Mutational analysis of a minibinder against a Streptomyces DnaB-like protein

The target was a DnaB-like helicase N-terminal domain-containing protein from Streptomyces sp. ADMS, possibly represented here by a single domain. Its binding site combined largely nonpolar helical surfaces with a loop bearing basic residues.

Target sequence: MNPLLSAEQAVLGSVLLDPGQLAHLDWLAPNHFYRPVHQALFAALRKLRTDGHPALATKEPVPLSWVTDAVYEASHHVRGLTAAYAHILISACPRPKHAPVYGRMVLEGAIHRSVTEHAIRLHQA

Starting binder, 66 residues in three helices: MTEKEKKELYEKFFELSKKLTDEQSDRFDEKINKYIAEHGEHFSFSEILAIVIKEIIKEVREENKQ

Here is the predicted structure of the unmutated complex.
């Protein structure tokens, strides 16, 4: 599997497994993700945190409502996001506490794409 | 660092992340944070990740020799 796609999945899986990891990702934004479904889901998780979702106040176990509310919220902005895919994201996460490392991979990918786009524009100059 | 090199590095980290003990993982996290704080203006995240992975692997090998 593409390791940049794996990193996007692992970030989201980390937050789905451990909502507290979201507090360590303030420097990561939805537009840093390549896949639109991942952008929408990350935005949804940030919105649930801002709204004071109960999962962020509980130690464990992570309530199912965290996952289902995130999928529901993200589905307002993207088609094709399912609870089954949320399970894939959770399974893609090797270790939730590494969310910041996975997030840095995602950010670096976004920076690289941005640099590549600018270099293409400047090629003719 | 080339795109191929980053891809191999990330794959290596994903495999390592599965195998580390909790203590080794905590040590890895501390090193990442330390390198970002000390060298983040001069090195990309991928460069820092490569350095820390190399250090952790060396330390784990040495611990296993005891």

The site ran from target Pro3 to Ala10, across the loop from Pro94 to His98, and along the helix from Val101 to His112. All structures and binding effects were computed, and none was tested experimentally. Each mutant was built from and compared with the best design so far, called the reference, which stayed unchanged unless stated. All mutations were in the binder.

The first mutant combined E11D and F45W. Binder Glu11 had rested against target Pro3, and binder Phe45 against target Val101 and Arg104. On this prediction, the pair would make binding weaker. The mutant could not be placed reliably on the target, and the effects of the shorter acid and the larger ring could not be separated.

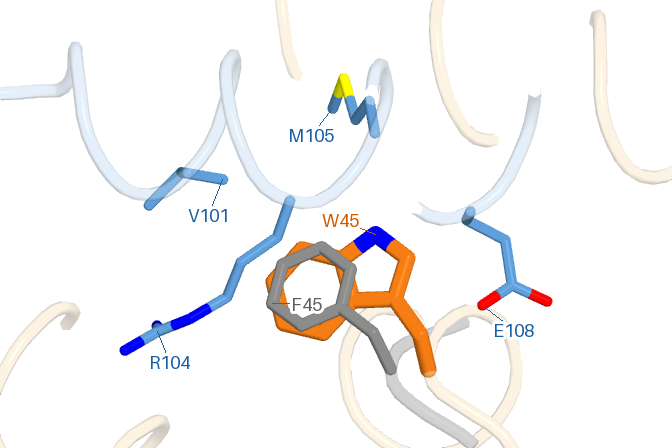
F45W, with the old side chain in gray, the new one in orange, and target Val101, Arg104, Met105 and Glu108 in blue. The close-ups each come from a single predicted structure, whose polar contacts are dashed; the text goes by what most predictions agree on, which may be fewer bonds.

L49A shortened a leucine in binder helix 3 that touched target Val101. What it produced was weaker predicted binding. No dependable binding geometry emerged, but alanine may have left a gap in the hydrophobic packing.

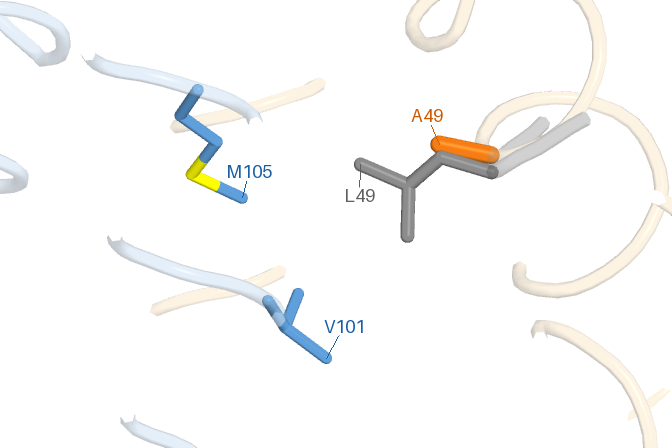
L49A beside target Val101 and Met105.

F14H and F45M together replaced two phenylalanines. Binder Phe14, in helix 1, had nestled among target Ser6, Ala7, Ala10, Pro94, Tyr102 and Met105, while binder Phe45 met target Val101 and Arg104. The computed effect on binding was strongly unfavorable, and the arrangement of the complex became uncertain. Polar histidine plausibly suited this mostly nonpolar pocket poorly, although either mutation could have been responsible.

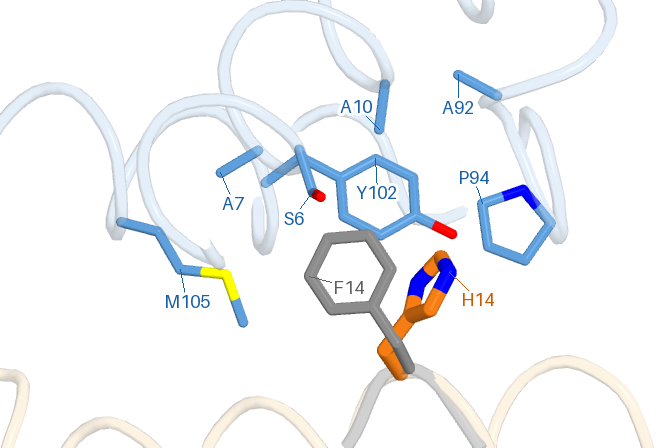
F14H laid onto the earlier pose, among target Ser6, Ala7, Ala10, Pro94, Tyr102 and Met105.

E3Q altered a helix 1 glutamate hydrogen-bonded to target His112, and the accompanying S25L altered a helix 2 serine that touched target Arg95 and hydrogen-bonded to target His98. With both swapped in, the design ended up a stronger predicted binder and became the reference. Binder Gln3 and Leu25 still touched target His112 and Arg95, respectively, but those hydrogen bonds disappeared, as did the ones from binder Ser17. Binder Asp26 and Asp29 gained salt bridges to target Arg95, which may have outweighed the losses. Neither mutation could be credited alone.

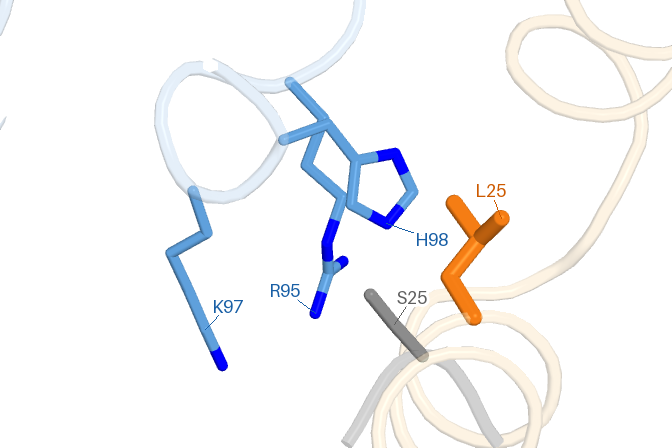
S25L beside target Arg95, Lys97 and His98.

D26S removed a helix 2 carboxylate that paired with target Arg95 and Lys97. On this prediction, it would make binding much weaker. The model gave no trustworthy placement, but a short, neutral serine presumably could not replace the attraction between an acid and this basic loop.

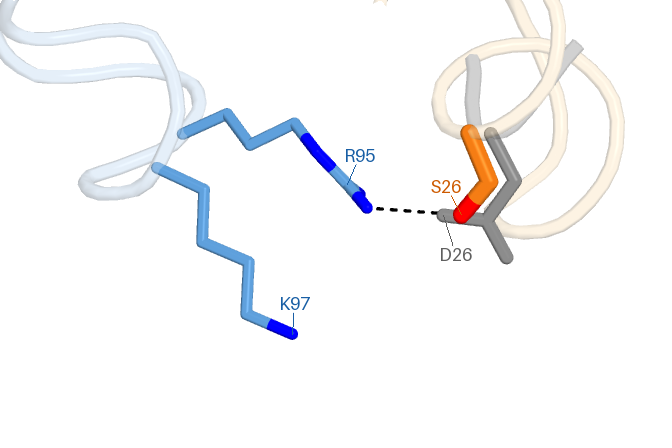
D26S beside target Arg95 and Lys97.

F13D replaced a helix 1 ring lying against target His98, Val101, Tyr102 and Met105. What it produced was far weaker predicted binding, with no well-defined complex. Aspartate probably both sacrificed broad packing and brought a charge onto a surface that would shield it from water.

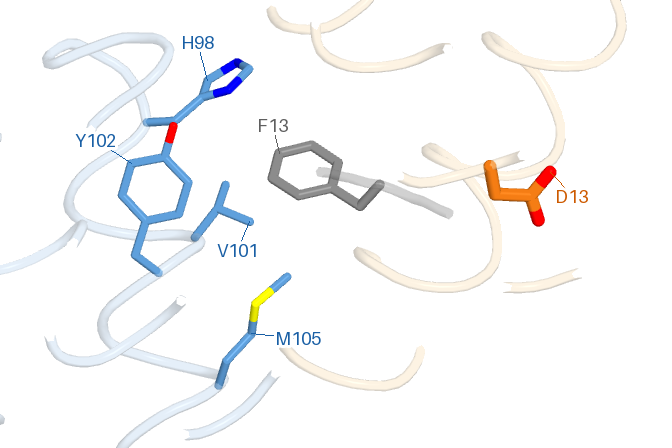
F13D laid onto the earlier pose, with target His98, Val101, Tyr102 and Met105.

K6N changed a helix 1 lysine that formed a salt bridge with target Glu108 in the reference. Its modeled effect on binding was unfavorable. Binder Asn6 made no lasting contact, and binder Tyr10 and Ser46 lost their hydrogen bonds to the same glutamate. Loss of the charge pair was a likely cause.

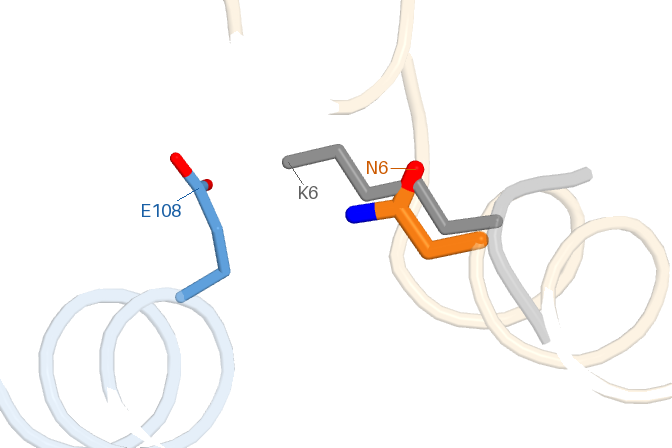
K6N beside target Glu108.

E11A trimmed the helix 1 glutamate that lay against target Pro3. With alanine swapped in, the design was expected to bind more strongly, and it became the reference. Binder Ala11 only grazed target Pro3, and binder Tyr10 lost contact with that proline, so the contacts did not explain the gain. Alanine's preference for helices, or removal of a charge beside a nonpolar surface, may have helped.

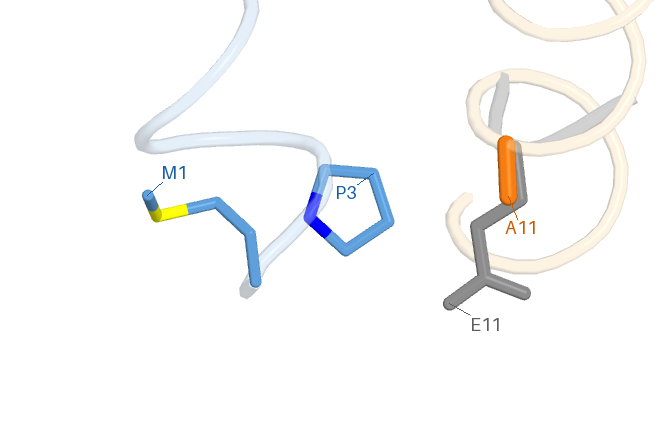
E11A beside target Met1 and Pro3.

K7L replaced a helix 1 lysine touching target Pro3 and Leu4. What it produced was tighter computed binding, and it was carried forward. Binder Leu7 leaned on target Leu4 alone, a hydrophobic pairing that probably suited this patch better than a charged side chain. Hydrogen bonds from binder Tyr10 and Ser46 to target Glu108 were lost here too, suggesting that they were dispensable.

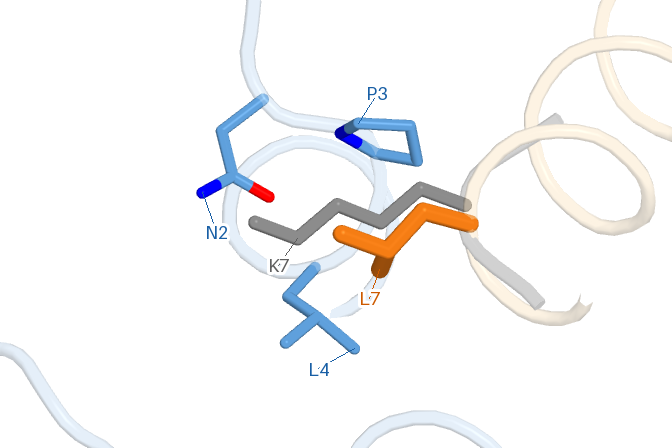
K7L beside target Asn2, Pro3 and Leu4.

K18F, in helix 1, and E63D, in helix 3, changed two residues with no consistent target contact. Their joint effect on binding was predicted to be favorable, and both entered the reference. Binder Phe18 reached target Ala92 and Pro94, whereas binder Asp63 remained unengaged. Binder Ile32 also met target Val101, and binder Asp22 lost its salt bridge to target Arg95. The added aromatic packing seemed the likeliest explanation, although K18F was not tested alone.

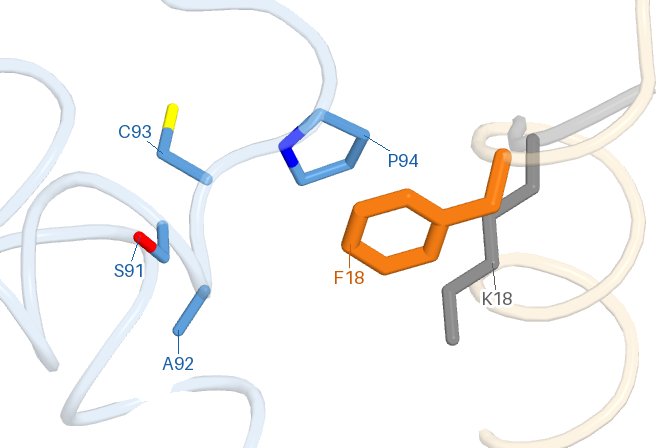
K18F beside target Ser91, Ala92, Cys93 and Pro94.

L49M altered the helix 3 leucine that now only brushed target Met105. On this prediction, the mutation would make binding much weaker. Binder Met49 touched target Val101 and binder Asp26 gained a salt bridge to target Lys97, so the contacts did not account for the decline. Together with L49A, this suggested that leucine's branched shape mattered, perhaps for packing within the binder.

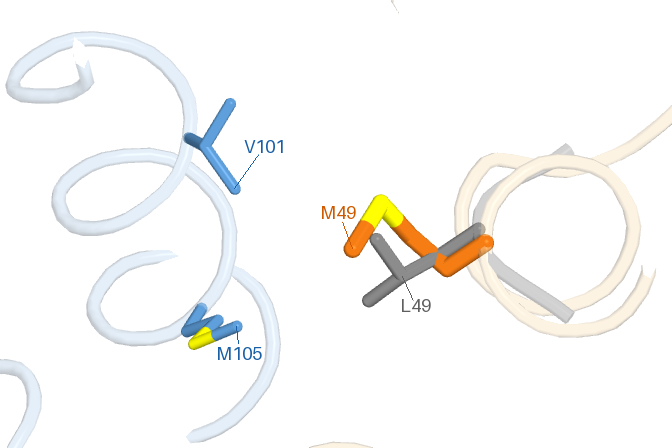
L49M beside target Val101 and Met105.

S17A removed the hydroxyl from a helix 1 serine resting on target Pro94. What it produced in the model was weaker binding. Alanine kept that contact, binder Phe18 reached target Cys93, and binder Asp22 gained a backbone hydrogen bond to target Arg95, but binder Ile32 left target Val101. These mixed changes offered no clear cause.

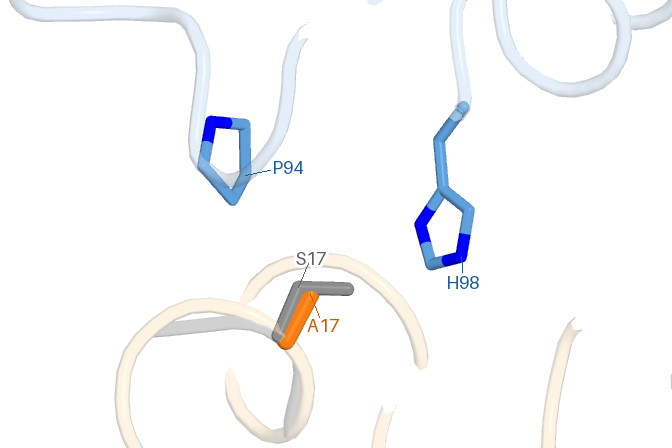
S17A beside target Pro94 and His98.

K58E reversed the charge of a helix 3 residue with no persistent target contact. Its computed effect on binding was essentially null, and the reference was retained. Although binder Phe14 picked up target Met1, binder Glu58 stayed out of the interface, which probably explained the tolerance.

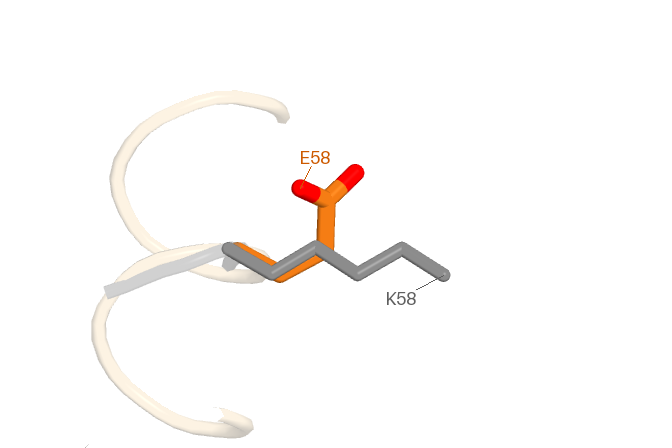
K58E, with no target residue close enough to be drawn.

Y10F and K18M changed two helix 1 aromatics. Binder Tyr10 had touched target Leu4 and Met105, and binder Phe18 had covered target Ala92 and Pro94. With both swapped in, the design ended up a far weaker predicted binder. Binder Phe10 added contacts with target Pro3 and Glu108, but binder Met18 found no stable partner and binder Phe45 lost target Met105. Losing the ring at position 18, the hydroxyl at position 10, or both could have been responsible.

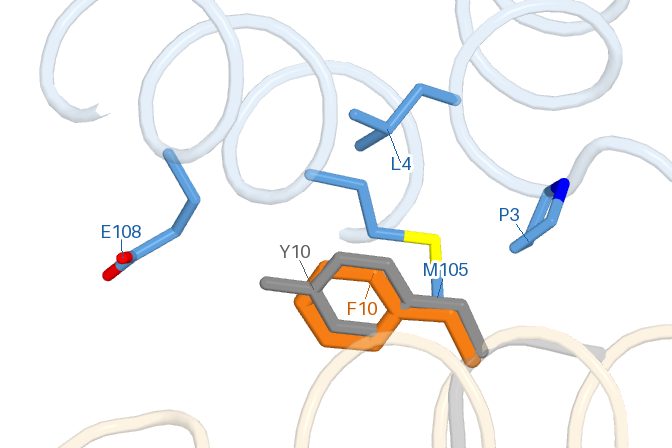
Y10F beside target Pro3, Leu4, Met105 and Glu108.

F45Y added a hydroxyl to the helix 3 ring seated on target Val101, Arg104 and Met105. On this prediction, it would make binding much weaker. The binder shifted, and its Tyr45 hydrogen-bonded to the backbone of target Arg104 while touching that residue and target Leu107, Glu108 and Ile111. Despite other new contacts, binder Phe13 lost target His98, Tyr102 and Met105. Accommodating the hydroxyl apparently came at the expense of central aromatic packing.

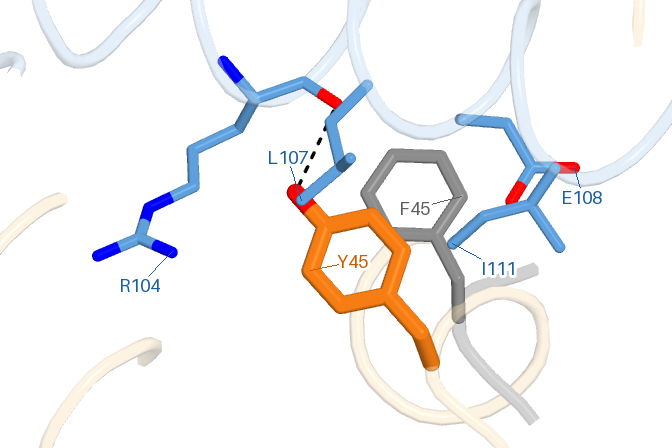
F45Y, with the old binder laid onto the new pose, beside target Arg104, Leu107, Glu108 and Ile111.

Y10F was next paired with D22K. Binder Tyr10 had lain against target Leu4 and Met105, while binder Asp22, in helix 2, had only skimmed target Arg95. What the pair produced was weaker predicted binding. Binder Phe10 again added target Pro3 and Glu108, and binder Lys22 scarcely reached target Arg95. Binder Phe14 gained target Met1, while binder Phe18 lost target Ala92. The basic loop may have repelled the lysine, but the decline of both Y10F mutants also left the missing hydroxyl under suspicion.

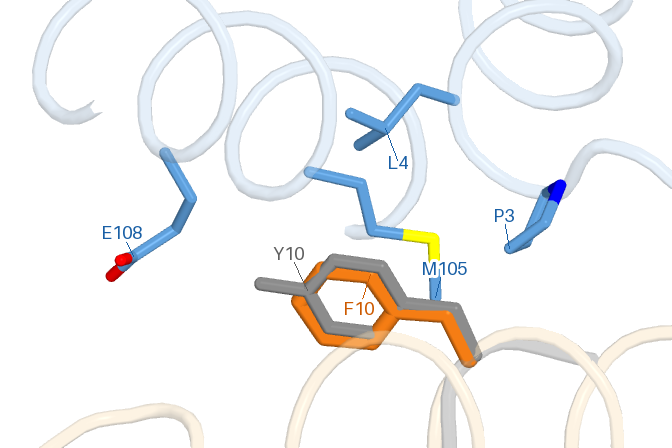
Y10F, from the mutant also carrying D22K, with target Pro3, Leu4, Met105 and Glu108.

E23D shortened a helix 2 acid that made no regular contact with the target. Its predicted effect on binding was about null, and it was not adopted. Binder Asp23 likewise stayed unengaged, consistent with a conservative change outside the interface.

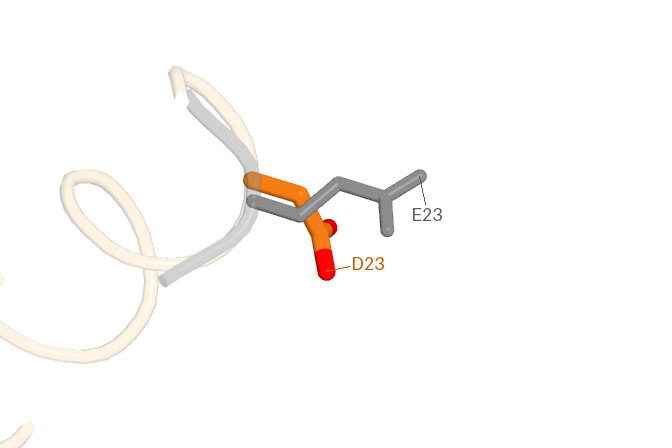
E23D, with no target residue near enough to appear.

The best design was therefore the reference carrying E3Q, K7L, E11A, K18F, S25L and E63D. Its interface was modeled with confidence, and its predicted binding was far better than that of the starting design.

Final binder sequence: MTQKEKLELYAKFFELSFKLTDEQLDRFDEKINKYIAEHGEHFSFSEILAIVIKEIIKEVREDNKQ

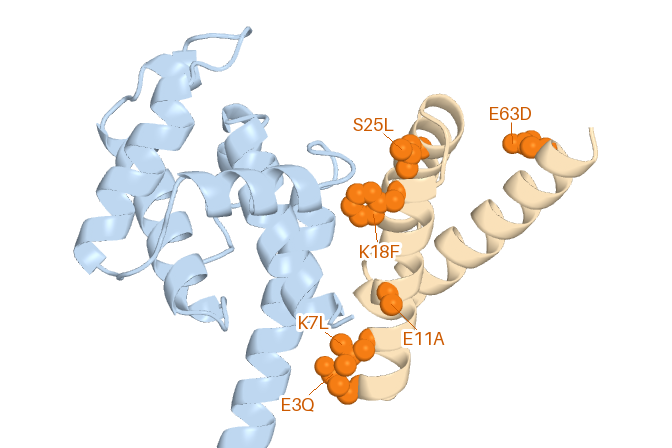
The final complex, with the target in pale blue, the binder in pale orange and the side chains that differ from the start as orange spheres.

Overall, the predictions favored a binder that covered the target's nonpolar surfaces with aromatic rings and met its basic loop with acids. Binder Phe13 and Phe14 formed the center around target Tyr102 and Met105, with binder Phe45 on target Val101, Arg104 and Met105. The preferred design extended this packing through its Leu7 and Tyr10 to target Leu4, and through its Phe18 to target Ala92 and Pro94. At the loop, binder Asp26 and Asp29 supplied negative charge to target Arg95, while binder Leu25 lay alongside it. The models also preferred Lys6, Ala11, Ser17 and Leu49 in the binder to the alternatives tried, and tolerated the mutations at positions 23 and 58. They argued against adding charge or polarity at the central phenylalanines, neutralizing binder Asp26, or reshaping binder Leu49, even where the replacement made more contact with the target.